Side-chain swaps in a nanobody against a bacterial DUF1330 protein

An arginine on a loop stood out at the modelled binding site of this bacterial DUF1330 domain-containing protein, offering both a charged tip and a long hydrocarbon stem. The binder was a nanobody, and each chain is numbered sequentially. All structures and binding outcomes here were computed, not measured.

Target sequence: MGAYVIVDIEVHNREKYPEYLAQITPTVYACGGRYWVRGAQAEVVSGQWQPKRLVVMEFPSVEVARHWATCAEYAPIHALRNAYASANMIIVEGSVDFSG

Starting nanobody: QVQLVETGGGLVQTGGSLRLSCKASGRYFSVLSMGWFRQAPGKERDFVAKISSDRGRTTYADSVKGRFTISRDNASNMVYLLMNNLKPEDTAVYYCAASIFWGPRNIKAEEFDYWGQGTQVTVSS

Predicted structure:
């Protein structure tokens, strides 16, 4: 089963945030992941949630997604995100096999 | 930091063509969506065209569809706007812009983080 990493990001330093994007993007591909949504506008249909910059990534499995999110090798890059933004990140197992 | 510099503006007759160029400085060009906006005198800055960073997907304002073509060359850090069949209502200052928002419907000026100084396009009757 594929897995999704969903991130809602409020960017505080938009001038420097591309530095993080340039470093994190190849790590997603190196783990066999891909982006479905990256900063697309969100239409709020109901509820109180007001997402800022929404990202949806797909990985081959929950185990791969967790490794990408928590491994020591990428930790400095995730820390760079935290210097320029606040993020809420979750991992969700998909209902279909990874196609990618 | 990304800095954007537009060139290629000028005076052209109705029905004519121009190609605008935008040179981006910096190493982050390939992760940014690029676009063009325009501002006529006394009006707000309007969306013209956008090209995504990932697969070159394009979005155009209805008023320019079929006449304008946006393209990018990541090797040279260049963005282009080919403007054909120009009309007097296309007269404006044209701005190159860059965004961390990749979606084809992320076309609002507030979603763009970097802006050039602008280049004037004047279409005479």
């Amino acid at each position: 089963m594929g897995a999704y990493v969903i991130v809602d990001i409020e960017v505080h330093n938009r001038e420097k945030y591309p530095e993080y994007l340039a470093q994190i993007t190849p790590t997603v591909y190196a783990c066999g992941g891909r982006y479905w949504v990256r900063g697309a506008q969100a239409e709020v249909v109901s509820g109180q949630w007001q997402p800022k910059r929404l990202v949806v990534m797909e990985f081959p499995s929950v185990e791969v997604a967790r490794h990408w999110a928590t491994c020591a090798e990428y930790a400095p890059i995730h820390a760079l995100r935290n210097a320029y933004a606040s993020a809420n990140m979750i991992i969700v197992e998909g209902s279909v096999d990874f196609s990618g | 930091q990304v800095q954007l510099v537009e060139t290629g503006g000028g005076l052209v007759q109705t029905g004519g063509s121009l190609r605008l160029s935008c040179k981006a400085s910096g190493r982050y060009f390939s992760v940014l969506s690029m676009g063009w906006f325009r501002q006529a005198p006394g009006k707000e800055r309007d969306f013209v065209a956008k090209i995504s960073s990932d697969r070159g997907r394009t979005t155009y304002a209805d008023s320019v569809k079929g006449r304008f073509t946006i393209s990018r060359d990541n090797a040279s850090n260049m963005v282009y706007l080919l403007m054909n069949n120009l009309k007097p209502e296309d007269t404006a200052v044209y701005y190159c812009a860059a965004s961390i928002f990749w979606g084809p419907r992320n076309i609002k000026a507030e979603e763009f983080d970097y802006w050039g100084q602008g280049t004037q396009v004047t279409v005479s009757s």

The nanobody's first binding loop, CDR1, lay against a target helix carrying Pro18, Glu19, Leu21 and Ala22. Its third, CDR3, reached from that helix to the strand residues Val11, Arg38 to Gln41 and Arg53, and to the loop arginine, Arg14. Each variant was made from, and compared with, the best design so far, initially this starting nanobody.

Variant 1. For p.Tyr28Phe with p.Val31Met, the computation gave weaker binding. In CDR1, Tyr28 had rested on the target's Pro18, Glu19 and Ala22, and Val31 on its Leu21 and Ala22. The variant could not be placed reliably, leaving open whether the missing hydroxyl or the longer methionine mattered.

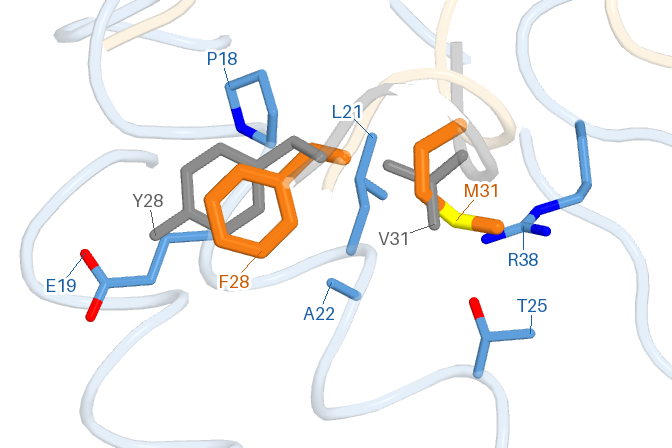
The p.Tyr28Phe and p.Val31Met swaps near target Pro18, Glu19, Leu21 and Ala22, with old side chains gray, new ones orange and target residues blue. The close-ups each come from a single predicted structure, whose polar contacts are dashed; the description keeps to bonds found in a majority of the models.

Variant 2. Binding was examined for p.Phe101Tyr with p.Asp113Thr, and the prediction was parity with the best design so far. In CDR3, Tyr101 kept phenylalanine's contact with target Arg53 but left Gly39. Thr113 replaced a salt bridge to target Arg14 with a hydrogen bond and touched Glu15, suggesting that the charge pair was dispensable. Neither swap was kept.

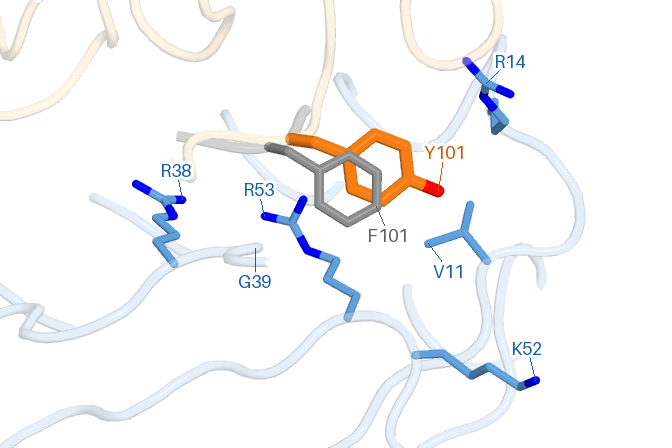
The p.Phe101Tyr swap near target Gly39 and Arg53.

Variant 3. Predicted binding with p.Tyr28Lys worsened, and no dependable pose emerged. Lysine might have paired with target Glu19, but a flexible, charged chain was probably a poor substitute for a ring lying across Pro18 and Ala22.

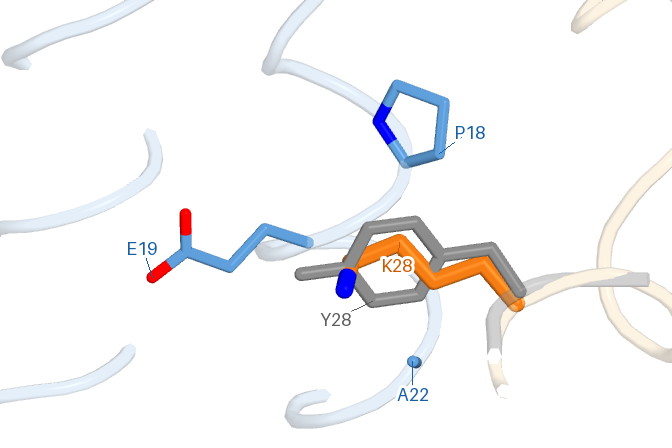
The p.Tyr28Lys swap near target Pro18, Glu19 and Ala22.

Variant 4. After p.Phe101Asn and p.Phe112Trp, the nanobody was expected to hold on about as tightly as before. Asn101 still touched target Gly39 and hydrogen-bonded to Arg53, perhaps compensating for the lost ring. Binder position 112 went from grazing target Arg14 to making no lasting contact. The starting design remained the best so far.

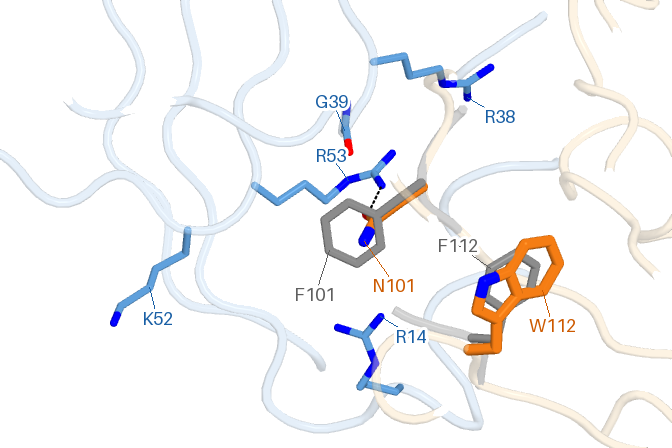
The p.Phe101Asn and p.Phe112Trp swaps near target Arg14, Gly39 and Arg53.

Variant 5. Together, p.Ile100Leu and p.Glu111Asp lowered predicted affinity. In CDR3, Ile100 had nestled among the target's Val11, Tyr17, Pro18 and Leu21, while Glu111 had hydrogen-bonded to its Arg14 through the binder backbone. Both swaps preserved chemistry while changing shape, but without a credible pose their effects could not be separated.

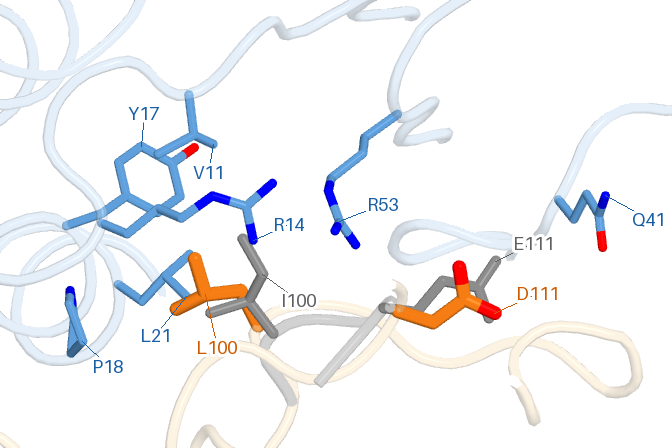
The p.Ile100Leu and p.Glu111Asp swaps near target Val11, Arg14, Tyr17, Pro18 and Leu21.

Variant 6. For p.Ile100Gln, modelled binding deteriorated relative to the best design so far. The complex was too uncertain to read, but the target's largely nonpolar patch at Val11, Tyr17 and Leu21 would plausibly offer an amide little in return for the water it shed.

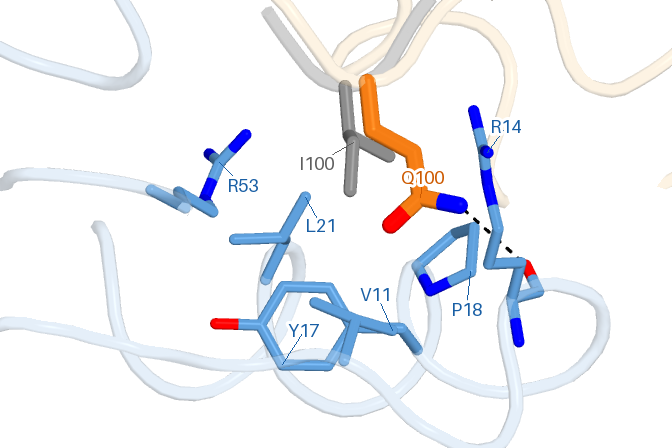
The p.Ile100Gln swap near target Val11, Tyr17, Pro18 and Leu21.

Variant 7. The computed result for p.Glu111Ala with p.Phe112Leu was weaker binding, again without a trustworthy pose. Binder Glu111 had engaged target Arg14 through backbone atoms, which alanine retains, and Phe112 had only brushed that arginine. These contacts did not explain the loss.

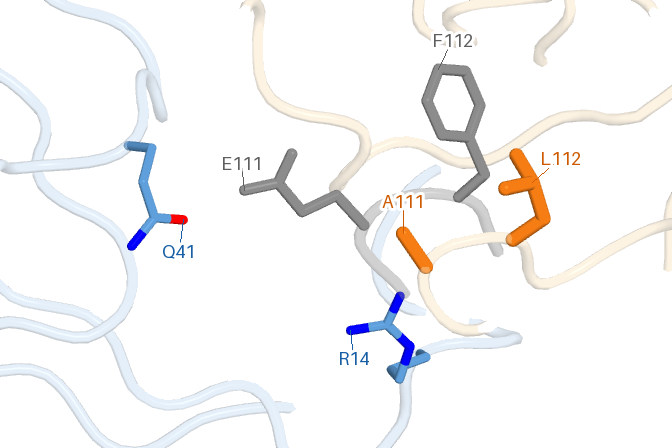
The p.Glu111Ala and p.Phe112Leu swaps near target Arg14 and Gln41.

Variant 8. When p.Leu32Asn and p.Gly103Met were examined together, the prediction was a loss of binding. Leu32 in CDR1 had leaned on target Pro18, and Gly103 in CDR3 had skimmed Arg38 and Ala40. No pose was well supported, and either added polarity at 32 or added bulk at 103 could have been responsible.

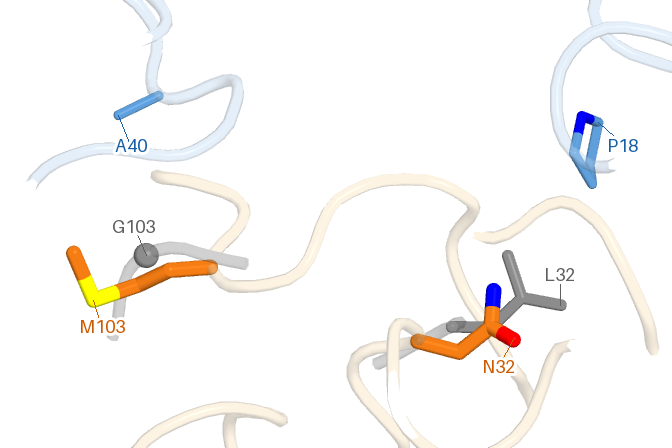
The p.Leu32Asn and p.Gly103Met swaps near target Pro18 and Ala40.

Variant 9. Predicted binding with p.Arg105Ser and p.Asp113Trp improved greatly. Binder Arg105 had only grazed target Gln41, and serine made no sustained contact. Trp113 gave up aspartate's salt bridge but lay against both target Arg14 and Val11, and binder Tyr114 also settled against Arg14. A broad indole ring can cover an arginine and a neighbouring hydrophobic group at once, a plausible source of the gain, although this pair alone could not assign credit. Both swaps were carried forward.

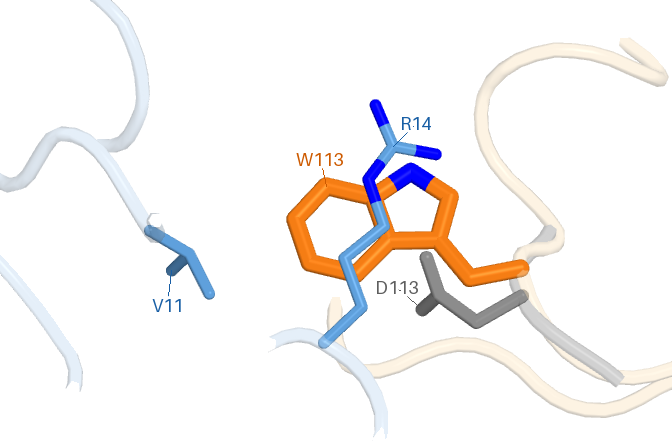
The p.Asp113Trp swap near target Val11 and Arg14.

Variant 10. After p.Trp102Ser and p.Tyr114Phe, the nanobody was predicted to hold on more loosely than the best design so far. In CDR3, Ser102 kept the backbone-to-backbone hydrogen bond with target Arg38, but traded ring packing for hydrogen bonding to that residue's backbone. Phe114 still touched target Arg14 and Pro18 and added Glu15, but lacked tyrosine's hydrogen bond to the Arg14 backbone. Either loss could have counted.

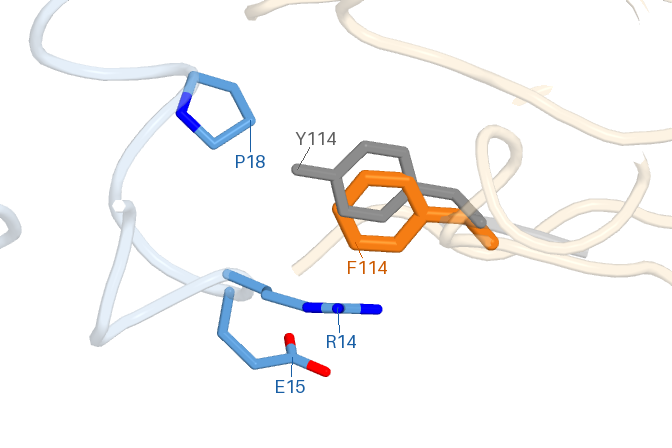
The p.Tyr114Phe swap near target Arg14, Glu15 and Pro18.

Variant 11. The swap p.Trp113Asn sharply lowered predicted affinity. Asparagine still touched target Arg14 but no longer reached Val11, and binder Tyr114 lost its packing against Arg14. Because Ser105 remained in place, this comparison showed that the tryptophan itself mattered in the model.

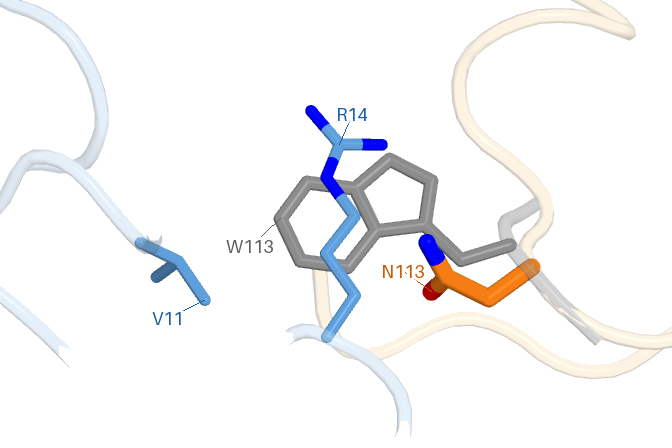
The p.Trp113Asn swap near target Val11 and Arg14.

Variant 12. For p.Trp113Thr, modelled binding also deteriorated steeply. Threonine likewise met target Arg14 without Val11. Binder Ile100 picked up the Val11 contact, as it had in the preceding variant, but this evidently could not replace a large ring spanning both target residues.

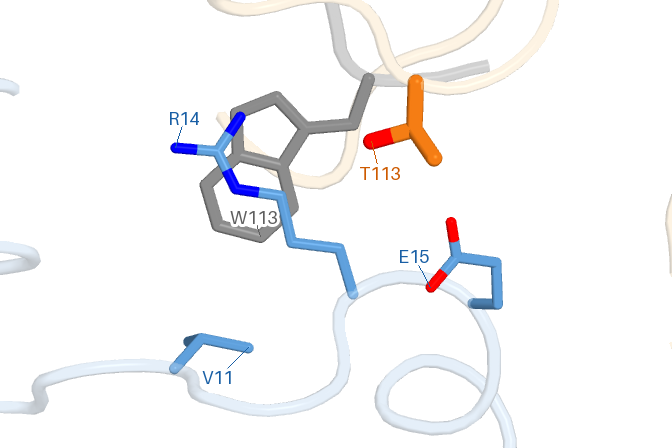
The p.Trp113Thr swap near target Val11, Arg14 and Glu15.

Variant 13. For p.Trp102Phe with p.Tyr114Trp, computed binding was essentially unaltered. Phe102 preserved both the packing and the backbone pairing with target Arg38. Trp114 kept target Pro18 but lost Arg14, hydrogen bond included. That bond therefore seemed nonessential, hinting that the missing ring at 102 had hurt variant 10, though neither variant isolated it. Neither swap was retained.

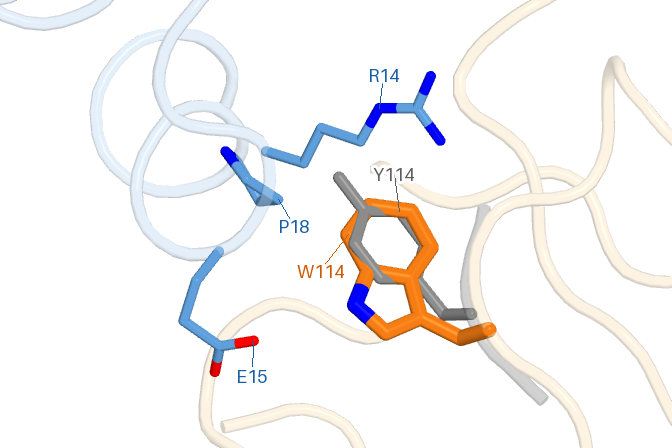
The p.Tyr114Trp swap near target Arg14, Glu15 and Pro18.

Variant 14. Binding was examined for p.Gly103Ser, and the prediction was a gain over the best design so far. Glycine had made no persistent contact in that design, whereas serine sat against target Ala40. Binder Glu111 gained a salt bridge to target Arg53, and binder Val31 reached target Thr25. In exchange, binder Ile100 left target Arg53, Trp102 stopped packing against target Arg38, and binder Arg55 came near the like-charged target Arg34. A small side chain may have filled a gap and steadied CDR3. The swap was carried forward.

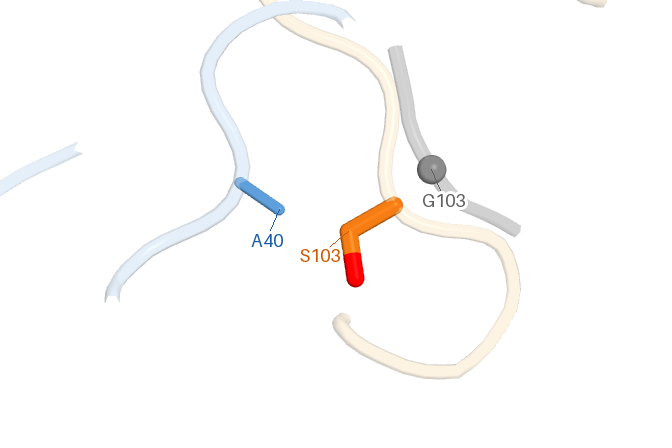
The p.Gly103Ser swap near target Ala40.

Variant 15. Predicted binding with p.Met34Ile and p.Ile100Leu worsened greatly. Binder position 34, in CDR1, had no stable target contact before or after. Leu100 kept the target's Tyr17 and Leu21 and added Arg53, but the pose shifted. Binder Trp102 formed new backbone bonds with target Gly39 and Gln41, while binder Val31 left target Ala22 and Thr25. The new contacts apparently did not repay the displacement.

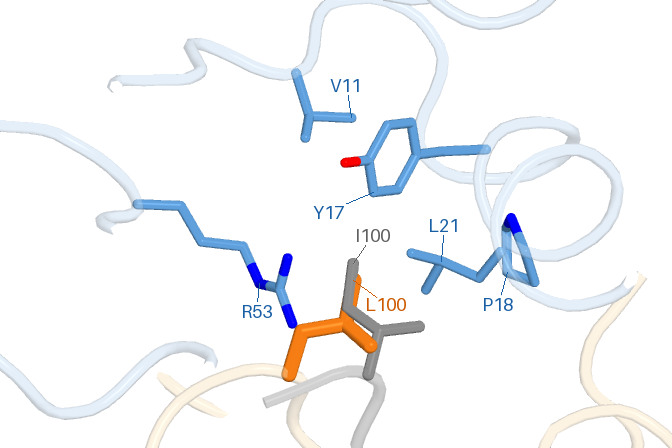
The p.Ile100Leu swap near target Tyr17, Leu21 and Arg53.

Variant 16. After p.Glu110Asp and p.Trp113Asp, the nanobody was expected to hold on far more loosely. Position 110, in CDR3, stayed clear of the target with either acid. Asp113 restored the salt bridge to target Arg14 but lost Val11. In keeping with the asparagine and threonine variants, charge pairing seemed no substitute for the ring's coverage.

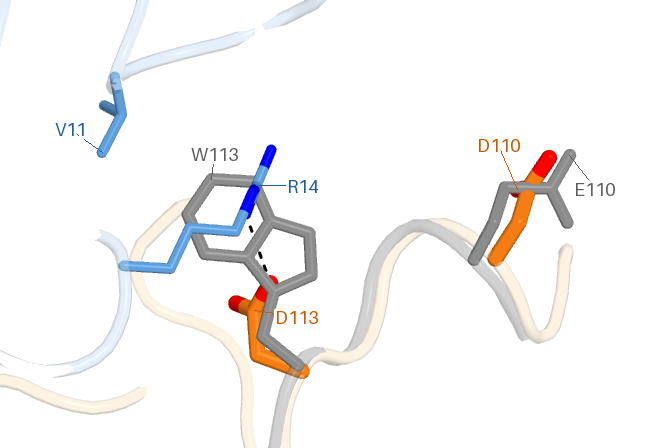
The p.Glu110Asp and p.Trp113Asp swaps near target Val11 and Arg14.

Variant 17. Together, p.Asp54Gly and p.Phe101Ser lowered predicted affinity considerably. Asp54, in CDR2, had formed a salt bridge with target Arg38, which glycine could not keep. Ser101 touched target Gly39 and hydrogen-bonded to its backbone, but lost Arg53, which the tolerated tyrosine and asparagine had both reached. Losing either arginine contact, or both, could explain the drop.

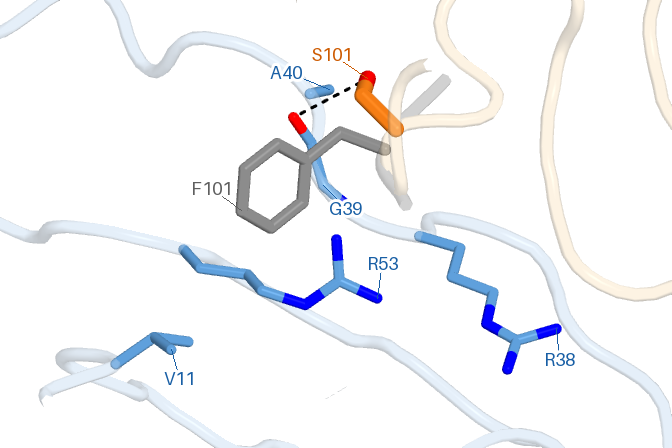
The p.Phe101Ser swap near target Arg38, Gly39 and Arg53.

Variant 18. For p.Ile100Leu alone, modelled binding deteriorated severely. Leucine again added target Arg53 to Tyr17 and Leu21, and the pose again shifted, this time taking binder Val31 away from target Leu21, Ala22 and Thr25. This swap was thus sufficient for a loss like that of variant 15. Isoleucine branches nearer the backbone than leucine, and that shape probably helped seat the nanobody against the helix.

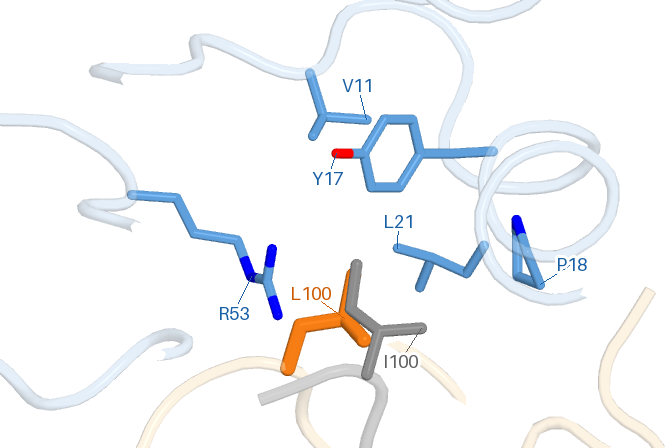
The p.Ile100Leu swap near target Val11, Tyr17, Pro18, Leu21 and Arg53.

The best design overall was variant 14, carrying p.Gly103Ser, p.Arg105Ser and p.Asp113Trp. It was predicted to bind far better than the starting nanobody, with moderate confidence in the modelled interface.

Final nanobody: QVQLVETGGGLVQTGGSLRLSCKASGRYFSVLSMGWFRQAPGKERDFVAKISSDRGRTTYADSVKGRFTISRDNASNMVYLLMNNLKPEDTAVYYCAASIFWSPSNIKAEEFWYWGQGTQVTVSS

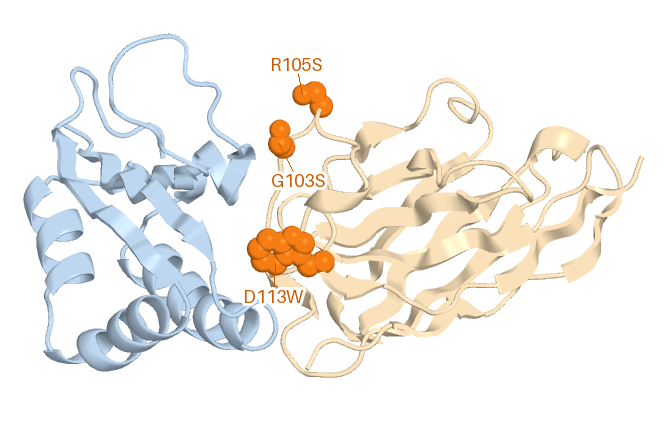
The final complex, with the target pale blue, the binder pale orange and side chains that differ from the start as orange spheres.

Against this target, the predictions most clearly favored two features of CDR3: tryptophan at 113, spanning the target's Val11 and Arg14, and isoleucine at 100, against its Tyr17 and Leu21. They disfavored small polar or acidic residues at 113, even with a salt bridge, and both glutamine and leucine at 100. At binder position 103, beside target Ala40, they preferred serine to glycine, while methionine appeared only in a losing pair.

The predictions also favored keeping CDR1 on the target helix through Tyr28 and Val31, and avoiding lysine at 28. Paired swaps gave more tentative support to an acid at binder position 54 facing target Arg38, a side chain at 101 able to reach target Arg53, and aromatic rings at 102 and 114, with 102 pairing its backbone with target Arg38 and 114 covering target Pro18. Overall, the modelled site rewarded well-fitted nonpolar packing, and extra hydrogen bonds did not make up for pulling the nanobody off the helix.